Engineer: The target is small ubiquitin-related modifier (SUMO), and the binder is an antibody with a heavy chain (HC) and a light chain (LC).

Target: MSEEKPKEGVKTENDHINLKVAGQDGSVVQFKIKRHTPLSKLMKAYCERQGLSMRQIRFRFDGQPISETDTPAQLEMEDEDTIDVFQQQTGGVRGGQLPLGCSP

Starting antibody, HC and LC: VH: QVQLVQSGAEVKKPGASVKVSCKASGYTVTRYQINWVRQAPGQGLEWMGWITFSKGRKNYAQKVQGRVTMTADTSTSTAYMDLRSLRSDDTAVYYCARLSISGTPKVPRGMDVWGQGTTVTVSS VL: DIVMTQTPLSLSVTPGQPASISCKSSQSLTTSSGVDELYWYLQKPGQPPQLLIYEGSNRASGVPDRFSGSGSGTDFTLKISRVEAEDVGIYYCMQMVQRKRTFGQGTKVEIK

Predicted structure:
Amino acid sequence: MSEEKPKEGVKTENDHINLKVAGQDGSVVQFKIKRHTPLSKLMKAYCERQGLSMRQIRFRFDGQPISETDTPAQLEMEDEDTIDVFQQQTGGVRGGQLPLGCSP
Amino acid sequence: QVQLVQSGAEVKKPGASVKVSCKASGYTVTRYQINWVRQAPGQGLEWMGWITFSKGRKNYAQKVQGRVTMTADTSTSTAYMDLRSLRSDDTAVYYCARLSISGTPKVPRGMDVWGQGTTVTVSS
Amino acid sequence: DIVMTQTPLSLSVTPGQPASISCKSSQSLTTSSGVDELYWYLQKPGQPPQLLIYEGSNRASGVPDRFSGSGSGTDFTLKISRVEAEDVGIYYCMQMVQRKRTFGQGTKVEIK
């Protein structure tokens, strides 16, 4: 079941979980994802929603960086688990402002 | 103020087991892992595994897989490392150290607070 | 397991002189987001280890600015610009790019 993507026309309600993506500012964005879908899909969706590039965002679960090929099942994630995000700070430039990928 | 206090020294015979405790204070334990690291006399640091308080998720070093059990009790803010089937080469100082799961802006991401160490001697 | 190789294993330094320690890994320690998951620790005689550098180059709280970390990928360096007597001890690098951590062998720094 790790290859749910090739079966896009078939869904079961019981193989989805809700995950929270929590920022350092206390913000939380929720995602619904299949347990066998790579978390890279969630990470990309988060970056698009926030207007950030993947290089500007660090994703961690249980203190461990998330690999692009990791799935919720592989990391033993449960419903309502939290992924922590950290924006990369660039030293000194514009007082530690938003990463360059954030501005229109 | 933030500290990890470990249980006292242990002397054991080969084949026995040992359970080392690590009591945390001064911080919210559910936001951290506890890592266990040991150091044999005159040797370097050897990572043994980590556990989270919030969900009890854990990962063990291959060398001790099958002989170690790590547990964490959020209600007492105490983590435990139980090492079984002891051998003489398990003689070491055992450290616990915390690691932030969901770091804050000023918290370093490494093992920033360590316990004082627990000496375990395995001798026949 | 990722193998971490430190050189030199022992270093004797005249006070006030620089010191440099190399840490090489068998695999890249850089995450897909560009973060170096490489950490430096100092173990002073009779003490537990203490964190010096996190994520390749960031000094932990209270660490003097004479300590600096650099490098990326598989090659990392810890530099002490002017060694002081309090810097004596064993320095370890450690990776956290994987769920299983590994330490280097350690580099003993002494004052001559």

The structures and the effects on binding discussed here all come from computation; none was measured in a laboratory.

The first candidate carries four substitutions: HC arginine 57 to threonine, HC proline 105 to methionine, LC serine 32 to glycine and LC glycine 34 to arginine. In the parent, HC Arg57 lies against target Phe61 and Asp62 and forms salt bridges with target Asp62 and Asp81. LC Ser32 rests on target Glu68, while HC Pro105 and LC Gly34 only graze target Gln24 and Gln88. Would this set disrupt binding to the target?

Analyst: Yes, binding is predicted to be badly disrupted, so the parent stays. The model finds no reliable placement for this candidate, which leaves no new contacts to read. One likely contributor is the loss of HC Arg57's positive charge, since threonine cannot pair with two aspartates. With four changes together, that remains an inference.

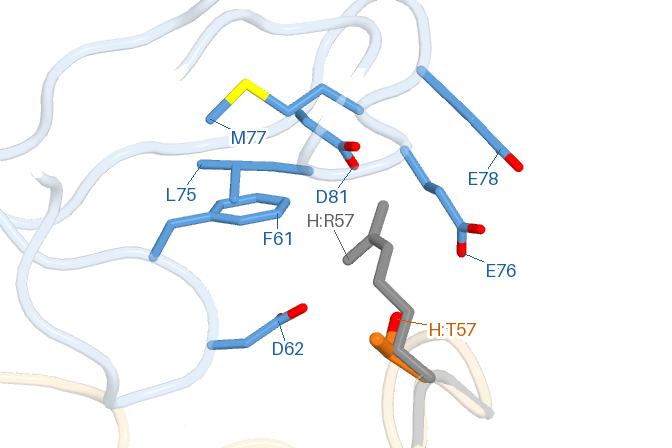
Close-up of HC arginine 57 to threonine laid onto the parent's pose, with the old side chain gray, the new one orange and target residues including Phe61, Asp62 and Asp81 blue. The close-ups each come from a single predicted structure, whose polar contacts are dashed; the text follows the consensus of the predictions, so the two can differ.

Engineer: The next candidate combines HC leucine 99 to glycine, HC glycine 103 to valine, LC glutamate 55 to glycine and LC arginine 99 to threonine. In the parent, LC Glu55 forms salt bridges with target Arg58 and Arg60, and LC Arg99 lies along target Gln64 and Leu75. HC Leu99 has slight contact with target Gly63, and HC Gly103 with target Gln24 and Phe86. Could these substitutions boost binding?

Analyst: No, they are predicted to reduce it greatly, and the parent is unchanged. Again the modelled complex is too uncertain to show where the new side chains go. Glycine at LC 55 has no charge to offer the two target arginines, which probably hurts, but the other three changes could share the blame.

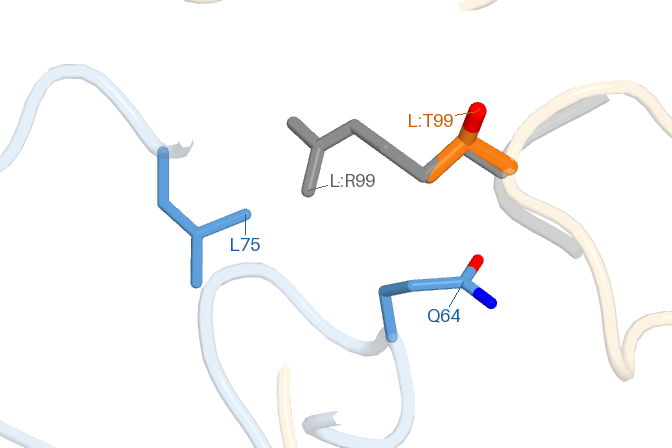
Close-up of LC arginine 99 to threonine laid onto the parent's pose, with target Gln64 and Leu75.

Engineer: Now a single substitution, HC arginine 109 to proline. The parent's Arg109 sits against target Arg60, a residue of the same charge, and its side chain hydrogen-bonds to the backbone of target Gly63. Might the proline variant be expected to bind the target more poorly?

Analyst: No; it should bind much better, according to the predictions, and it becomes the parent. Pro109 still rests against target Arg60 but gives up the hydrogen bond to Gly63. Elsewhere, HC Thr104 now reaches target Gln24. The likely reason is that removing one of two neighboring positive charges relieves repulsion, and this is worth more than the lost hydrogen bond.

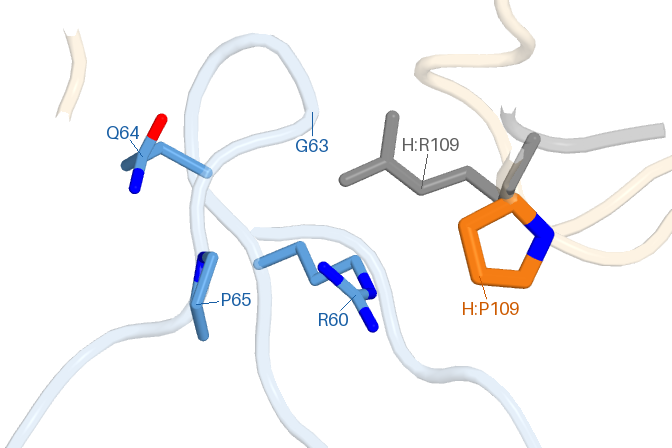
Close-up of HC arginine 109 to proline, with target Arg60, Gly63, Gln64 and Pro65.

Engineer: On that new parent, the candidate has HC glycine 103 to serine, LC threonine 31 to valine, LC valine 35 to serine and LC valine 97 to phenylalanine. HC Gly103 makes only light contact with target Gln24, Asp84, Val85 and Phe86. LC Thr31 sits on target Pro65, LC Val35 lies against target Arg58, and the backbone of LC Val97 hydrogen-bonds to target Gln64. Which direction does the affinity move?

Analyst: Upward, by a plain margin in the predictions, so this candidate is the new parent. The side chain of HC Ser103 hydrogen-bonds to the backbones of target Ala22 and Gly23 and to Asp84, while its own backbone makes another hydrogen bond to Asp84. It also lies against Gln24, Asp84 and Phe86.

On the light chain, Val31 keeps the Pro65 contact, Ser35 hydrogen-bonds to Arg58, and Phe97 keeps its backbone bond to Gln64. The small hydroxyl at HC 103 is a plausible source of the gain, though nothing here separates it from the LC changes.

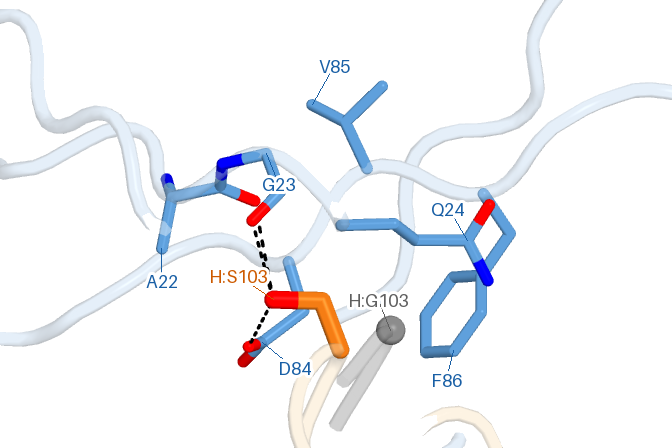
Close-up of HC glycine 103 to serine, with target Ala22, Gly23, Gln24, Asp84, Val85 and Phe86.

Engineer: Next come HC arginine 57 to phenylalanine, HC proline 109 to aspartate, LC tyrosine 39 to histidine and LC arginine 99 to lysine. HC Arg57 touches target Phe61 and holds its salt bridges to Asp62 and Asp81. HC Pro109 rests against target Arg60, which LC Tyr39 just reaches, and LC Arg99 lies on target Gln64. Would this set disrupt binding?

Analyst: Yes, severe disruption is predicted, and the parent is kept. No dependable pose emerges, so the new contacts are unknown. Phenylalanine is aromatic but uncharged, so it cannot replace arginine's pairing with the aspartates. That may explain part of the loss, but the four effects cannot be separated.

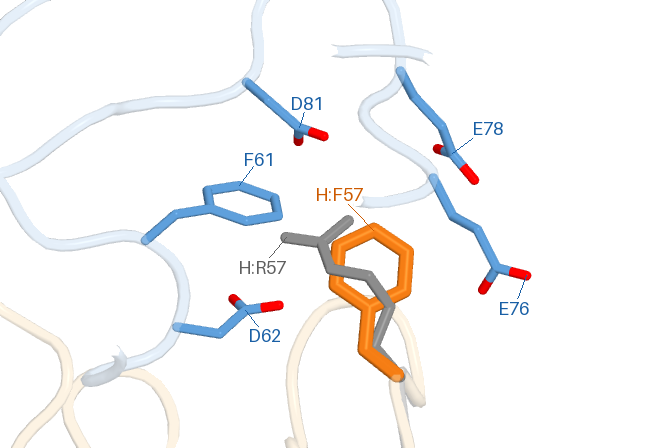
Close-up of HC arginine 57 to phenylalanine laid onto the parent's pose, with target Phe61, Asp62, Glu76, Glu78 and Asp81.

Engineer: This candidate has HC threonine 52 to leucine, HC serine 100 to histidine, HC isoleucine 101 to glutamine and LC serine 32 to alanine. In the parent, HC Thr52 sits against target Asp62, HC Ile101 covers part of Asp62 and Gly63, and HC Ser100 skims Gly63. LC Ser32 rests on target Glu68. Could the set boost binding?

Analyst: No, it likely reduces binding by a large margin in the model, and the parent stands. HC Leu52 and LC Ala32 keep their neighbors, but HC His100 finds no lasting partner. HC Gln101 has only marginal contact with Asp62, Gly63, Asp84 and Phe86. HC Arg57 and LC Arg99 each gain a contact, while HC Ser103 loses its hold on Phe86. Swapping greasy isoleucine for polar glutamine probably weakens the packing, although it was not tested alone.

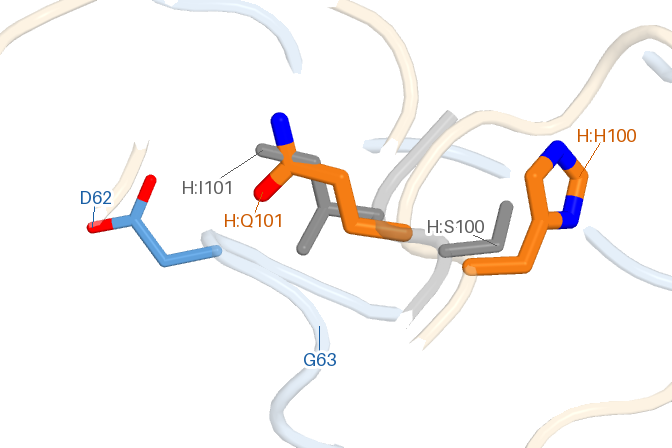
Close-up of HC isoleucine 101 to glutamine and HC serine 100 to histidine, with target Asp62 and Gly63.

Engineer: Here the substitutions are HC arginine 57 to tyrosine, HC serine 102 to leucine, HC serine 103 to valine and LC serine 32 to arginine. HC Arg57 still bridges to target Asp62 and Asp81, and HC Ser103 has its hydrogen bonds to Ala22, Gly23 and Asp84. HC Ser102 lightly meets Asp84 and Phe86, and LC Ser32 sits on Glu68. Might this variant be expected to bind the target more poorly?

Analyst: Yes, much poorer binding is expected from the predictions, so the parent remains. The pose is not trustworthy enough to assign contacts. Valine has no polar group to replace the serine side chain's hydrogen bonds, and tyrosine lacks arginine's positive charge. Either loss could matter, and the set does not show which dominates.

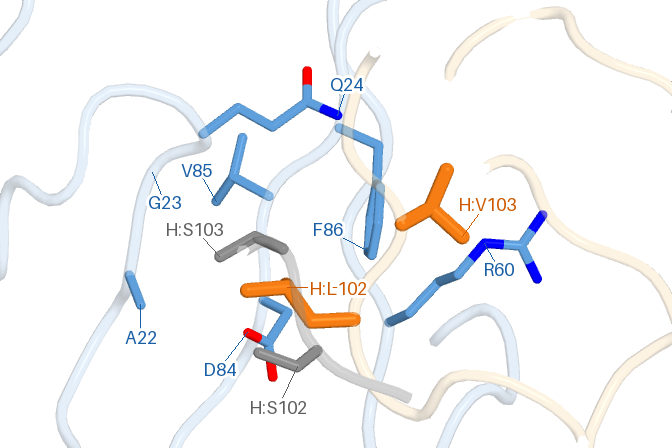
Close-up of HC serine 103 to valine and HC serine 102 to leucine laid onto the parent's pose, with target residues including Ala22, Gly23, Gln24, Asp84 and Phe86.

Engineer: Now HC arginine 57 to proline, LC serine 33 to glycine, LC tyrosine 39 to glutamine and LC phenylalanine 97 to isoleucine. HC Arg57 has the same aspartate bridges, and LC Phe97 bonds through its backbone to target Gln64. LC Ser33 has faint contact with target Met54, Arg55, Ile57, Arg58 and Gln88, and LC Tyr39 with Arg60. Which way does affinity move?

Analyst: Downward, plainly though not drastically in the predictions, and the parent is retained. HC Pro57 and LC Gln39 have no stable target contacts, LC Gly33 keeps most of its faint ones, and LC Ile97 only brushes Gln64. HC Lys58 picks up a salt bridge with Asp62, and HC Trp50 reaches Gln64. However, HC Ser103 loses its bond to Gly23, and LC Gln98 loses its backbone bond to Gln64. The new lysine bridge perhaps offsets only some of the charge pairing lost with Arg57.

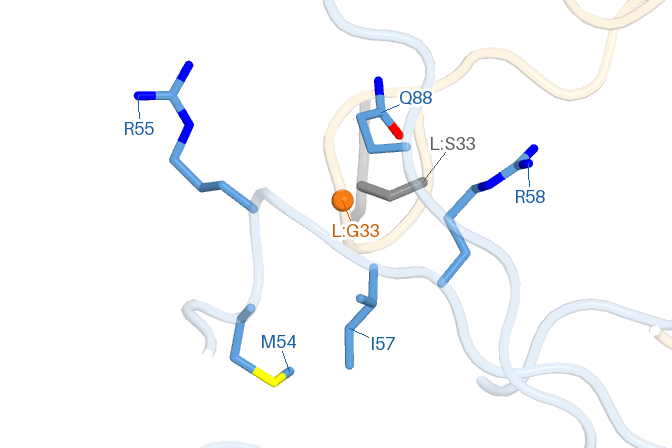
Close-up of LC serine 33 to glycine, with target Met54, Arg55, Ile57, Arg58 and Gln88.

Engineer: A lone substitution follows: HC glutamine 33 to arginine. The glutamine side chain hydrogen-bonds to the backbone of target Asp62. Would arginine disrupt binding?

Analyst: Yes, binding is predicted to be strongly disrupted, and the parent is unchanged. Arg33 keeps that hydrogen bond and also lies against Asp62, but HC Trp50 loses its own contact with Asp62. The bulkier side chain may displace the tryptophan. Even so, the contacts do not fully explain so large a drop.

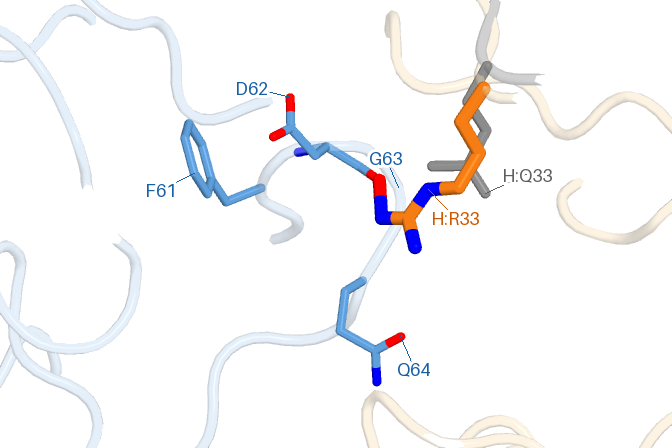
Close-up of HC glutamine 33 to arginine, with target Phe61, Asp62, Gly63 and Gln64.

Engineer: The next set is all on the light chain: glycine 34 to leucine, serine 35 to threonine, asparagine 58 to lysine and phenylalanine 97 to leucine. LC Ser35 hydrogen-bonds to target Arg58, and the backbone of LC Phe97 to Gln64. LC Gly34 and LC Asn58 have slight contact with Gln88 and Gln89. Could this boost binding?

Analyst: No, predicted binding stays about level, so the parent is not replaced. LC Thr35 lies against Arg58 and hydrogen-bonds to Gln88, LC Leu97 keeps the backbone bond to Gln64, and LC Leu34 still only grazes Gln88. LC Lys58 ends up near target Arg58, a like charge. That mild conflict may cancel any small gain, but the contacts do not settle it.

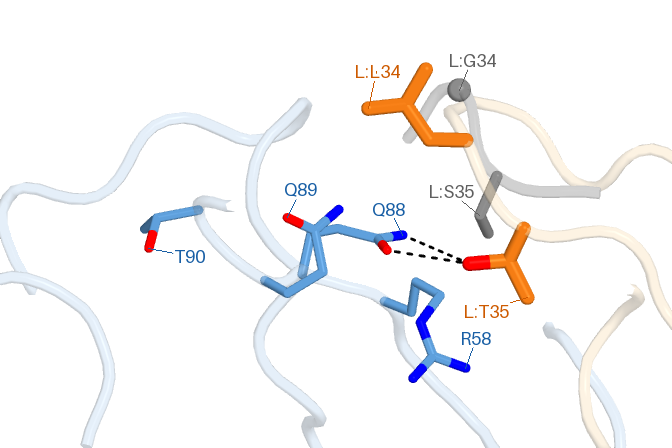
Close-up of LC serine 35 to threonine and LC glycine 34 to leucine, with target Arg58, Gln88, Gln89 and Thr90.

Engineer: This one has HC serine 100 to asparagine, LC valine 31 to leucine, LC serine 35 to alanine and LC lysine 100 to glutamine. LC Val31 covers target Pro65, LC Ser35 hydrogen-bonds to Arg58, HC Ser100 slightly meets Gly63, and LC Lys100 has no steady contact. Might it be expected to bind more poorly?

Analyst: No; it should bind plainly better by prediction, and it becomes the parent. LC Leu31 remains on Pro65, and LC Ala35 rests against Arg58 without the hydrogen bond. HC Asn100 just meets Phe86, and LC Gln100 still touches nothing steadily. HC Arg57 now also lies against Asp62, and LC Ser32 hydrogen-bonds to Glu68, while HC Ser103 loses its contact with Phe86. Leucine's larger greasy surface may suit the proline, but no single change can claim the gain.

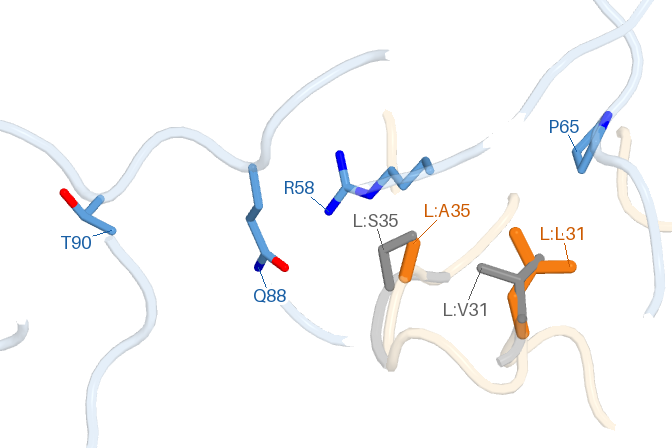
Close-up of LC serine 35 to alanine and LC valine 31 to leucine, with target Arg58, Pro65, Gln88 and Thr90.

Engineer: On this updated parent, HC serine 54 to lysine is tried alone. Ser54 has no steady contact with the target. Which direction does affinity move?

Analyst: Nowhere; it stays put in the predictions, and so does the parent. Lys54 finds no steady partner either, which fits a position that takes little part in the interface.

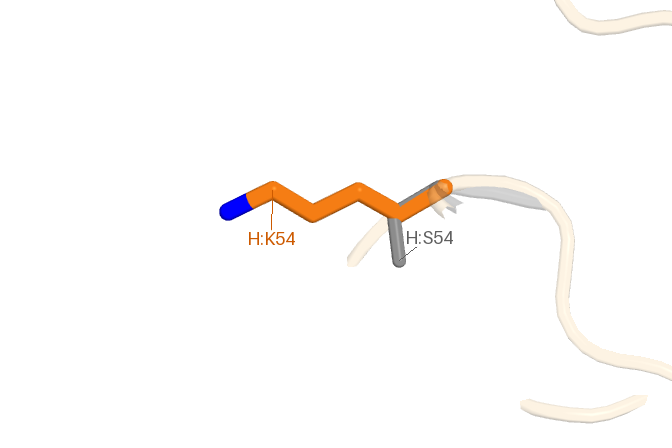
Close-up of HC serine 54 to lysine, with no target residue close enough to be drawn.

Engineer: The next candidate joins HC serine 102 to glycine, HC serine 103 to phenylalanine, HC proline 109 to alanine and LC alanine 35 to valine. HC Ser103 makes its hydrogen bonds to Ala22, Gly23 and Asp84 and lies on Gln24. HC Ser102 is marginal to Asp84 and Phe86, HC Pro109 rests on Arg60, and LC Ala35 on Arg58. Would this disrupt binding?

Analyst: Yes, heavily, by prediction, and the parent holds. HC Phe103 covers Gln24 and Phe86 but has none of serine's hydrogen bonds. HC Ala109 scarcely meets Arg60, HC Gly102 stays marginal, and LC Val35 touches Arg58 and Gln88. HC Arg31 gains a salt bridge with Asp84, yet HC Thr104 and HC Lys106 lose Gln24, and HC Arg57 loses its packing on Asp62. Aromatic contact probably does not repay the lost polar bonds, though the changes were made together.

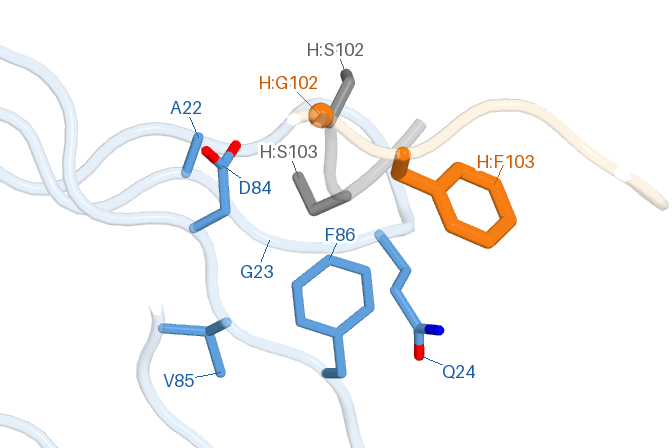
Close-up of HC serine 103 to phenylalanine and HC serine 102 to glycine, with target Ala22, Gly23, Gln24, Asp84, Val85 and Phe86.

Engineer: Now HC lysine 55 to asparagine, HC arginine 57 to asparagine, HC serine 103 to isoleucine and LC alanine 35 to tryptophan. HC Lys55 forms a salt bridge with target Asp81, and HC Arg57 with both Asp62 and Asp81. HC Ser103 and LC Ala35 have the contacts just described for the parent. Could this boost binding?

Analyst: No, a large reduction is predicted, and the parent stays. Both new asparagines hydrogen-bond to Asp62, but neither holds Asp81. HC Ile103 touches Ala22, Gly23, Gln24, Val85 and Phe86 without hydrogen bonds. LC Trp35 adds a side-chain hydrogen bond to the backbone of Arg55 and covers Arg58 and Gln88. HC Thr104 and HC Lys106 again lose Gln24. Losing both positive charges near Asp81 is a likely cost, though not an isolated one.

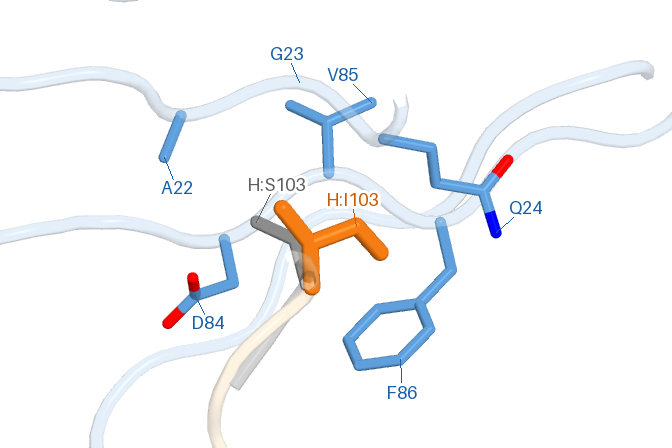
Close-up of HC serine 103 to isoleucine, with target Ala22, Gly23, Gln24, Asp84, Val85 and Phe86.

Engineer: And HC lysine 106 to arginine, by itself? Lys106 lies along target Gln24. Might the variant be expected to bind more poorly?

Analyst: No; predicted binding is similar, and the parent is not replaced. Arg106 keeps the contact and adds a hydrogen bond to Gln24. Both side chains are long and positively charged, which may be why they look interchangeable.

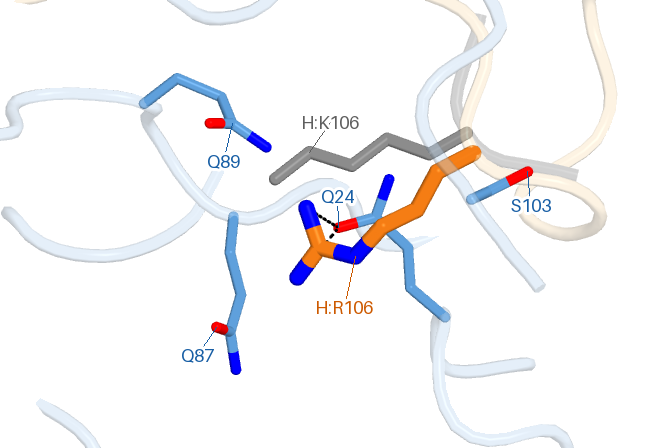
Close-up of HC lysine 106 to arginine, with target Gln24, Gln87, Gln89 and Ser103.

Engineer: Which design comes out on top overall?

Analyst: The current parent, the candidate that brought in LC Leu31 and LC Ala35. It is predicted to bind far better than the starting antibody. It differs by HC Asn100, Ser103 and Pro109, and by LC Leu31, Ala35, Phe97 and Gln100.

Best design, HC and LC: VH: QVQLVQSGAEVKKPGASVKVSCKASGYTVTRYQINWVRQAPGQGLEWMGWITFSKGRKNYAQKVQGRVTMTADTSTSTAYMDLRSLRSDDTAVYYCARLNISSTPKVPPGMDVWGQGTTVTVSS VL: DIVMTQTPLSLSVTPGQPASISCKSSQSLTLSSGADELYWYLQKPGQPPQLLIYEGSNRASGVPDRFSGSGSGTDFTLKISRVEAEDVGIYYCMQMFQRQRTFGQGTKVEIK

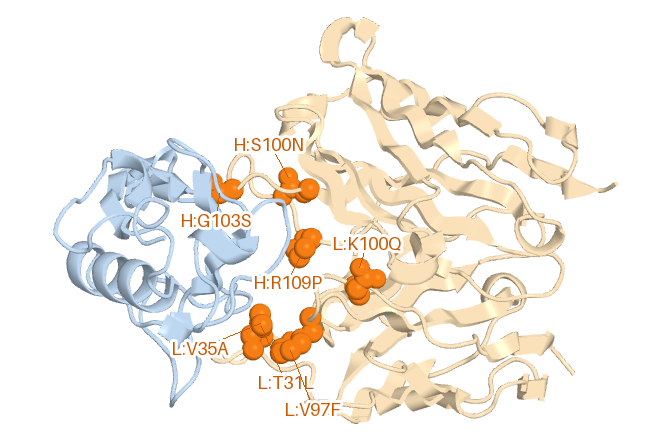
The whole final complex, with the target pale blue, the binder pale orange and the side chains that differ from the start as orange spheres.

Engineer: What does this target want from a binder?

Analyst: The predictions favor positive charge facing target Asp62 and Asp81. HC Arg57 and HC Lys55 supply it, and every candidate that replaced Arg57 fared worse, always alongside other changes. They favor negative charge facing target Arg58 and Arg60, where LC Glu55 and LC Glu37 sit. Extra positive charge beside Arg60 is best avoided: replacing HC Arg109 with proline alone gave a large gain. Aspartate and alanine there appeared only in failing sets.

At HC 103, a small polar side chain suits the edge formed by Ala22, Gly23 and Asp84. Valine, phenylalanine and isoleucine all appeared in much weaker candidates, though never alone. HC Gln33 should stay, since arginine alone was costly. HC Ile101 looks worth keeping as a greasy contact, on less certain evidence.

On the light chain, a greasy residue at 31 fits Pro65, and position 35 tolerates serine, threonine or alanine. The loop from LC Met96 to Arg101 holds Gln64, largely through backbone hydrogen bonds. Phenylalanine or leucine at 97 keeps that bond, while isoleucine lost it in a weaker set. HC 54 seems free to vary, and HC 106 accepts lysine or arginine.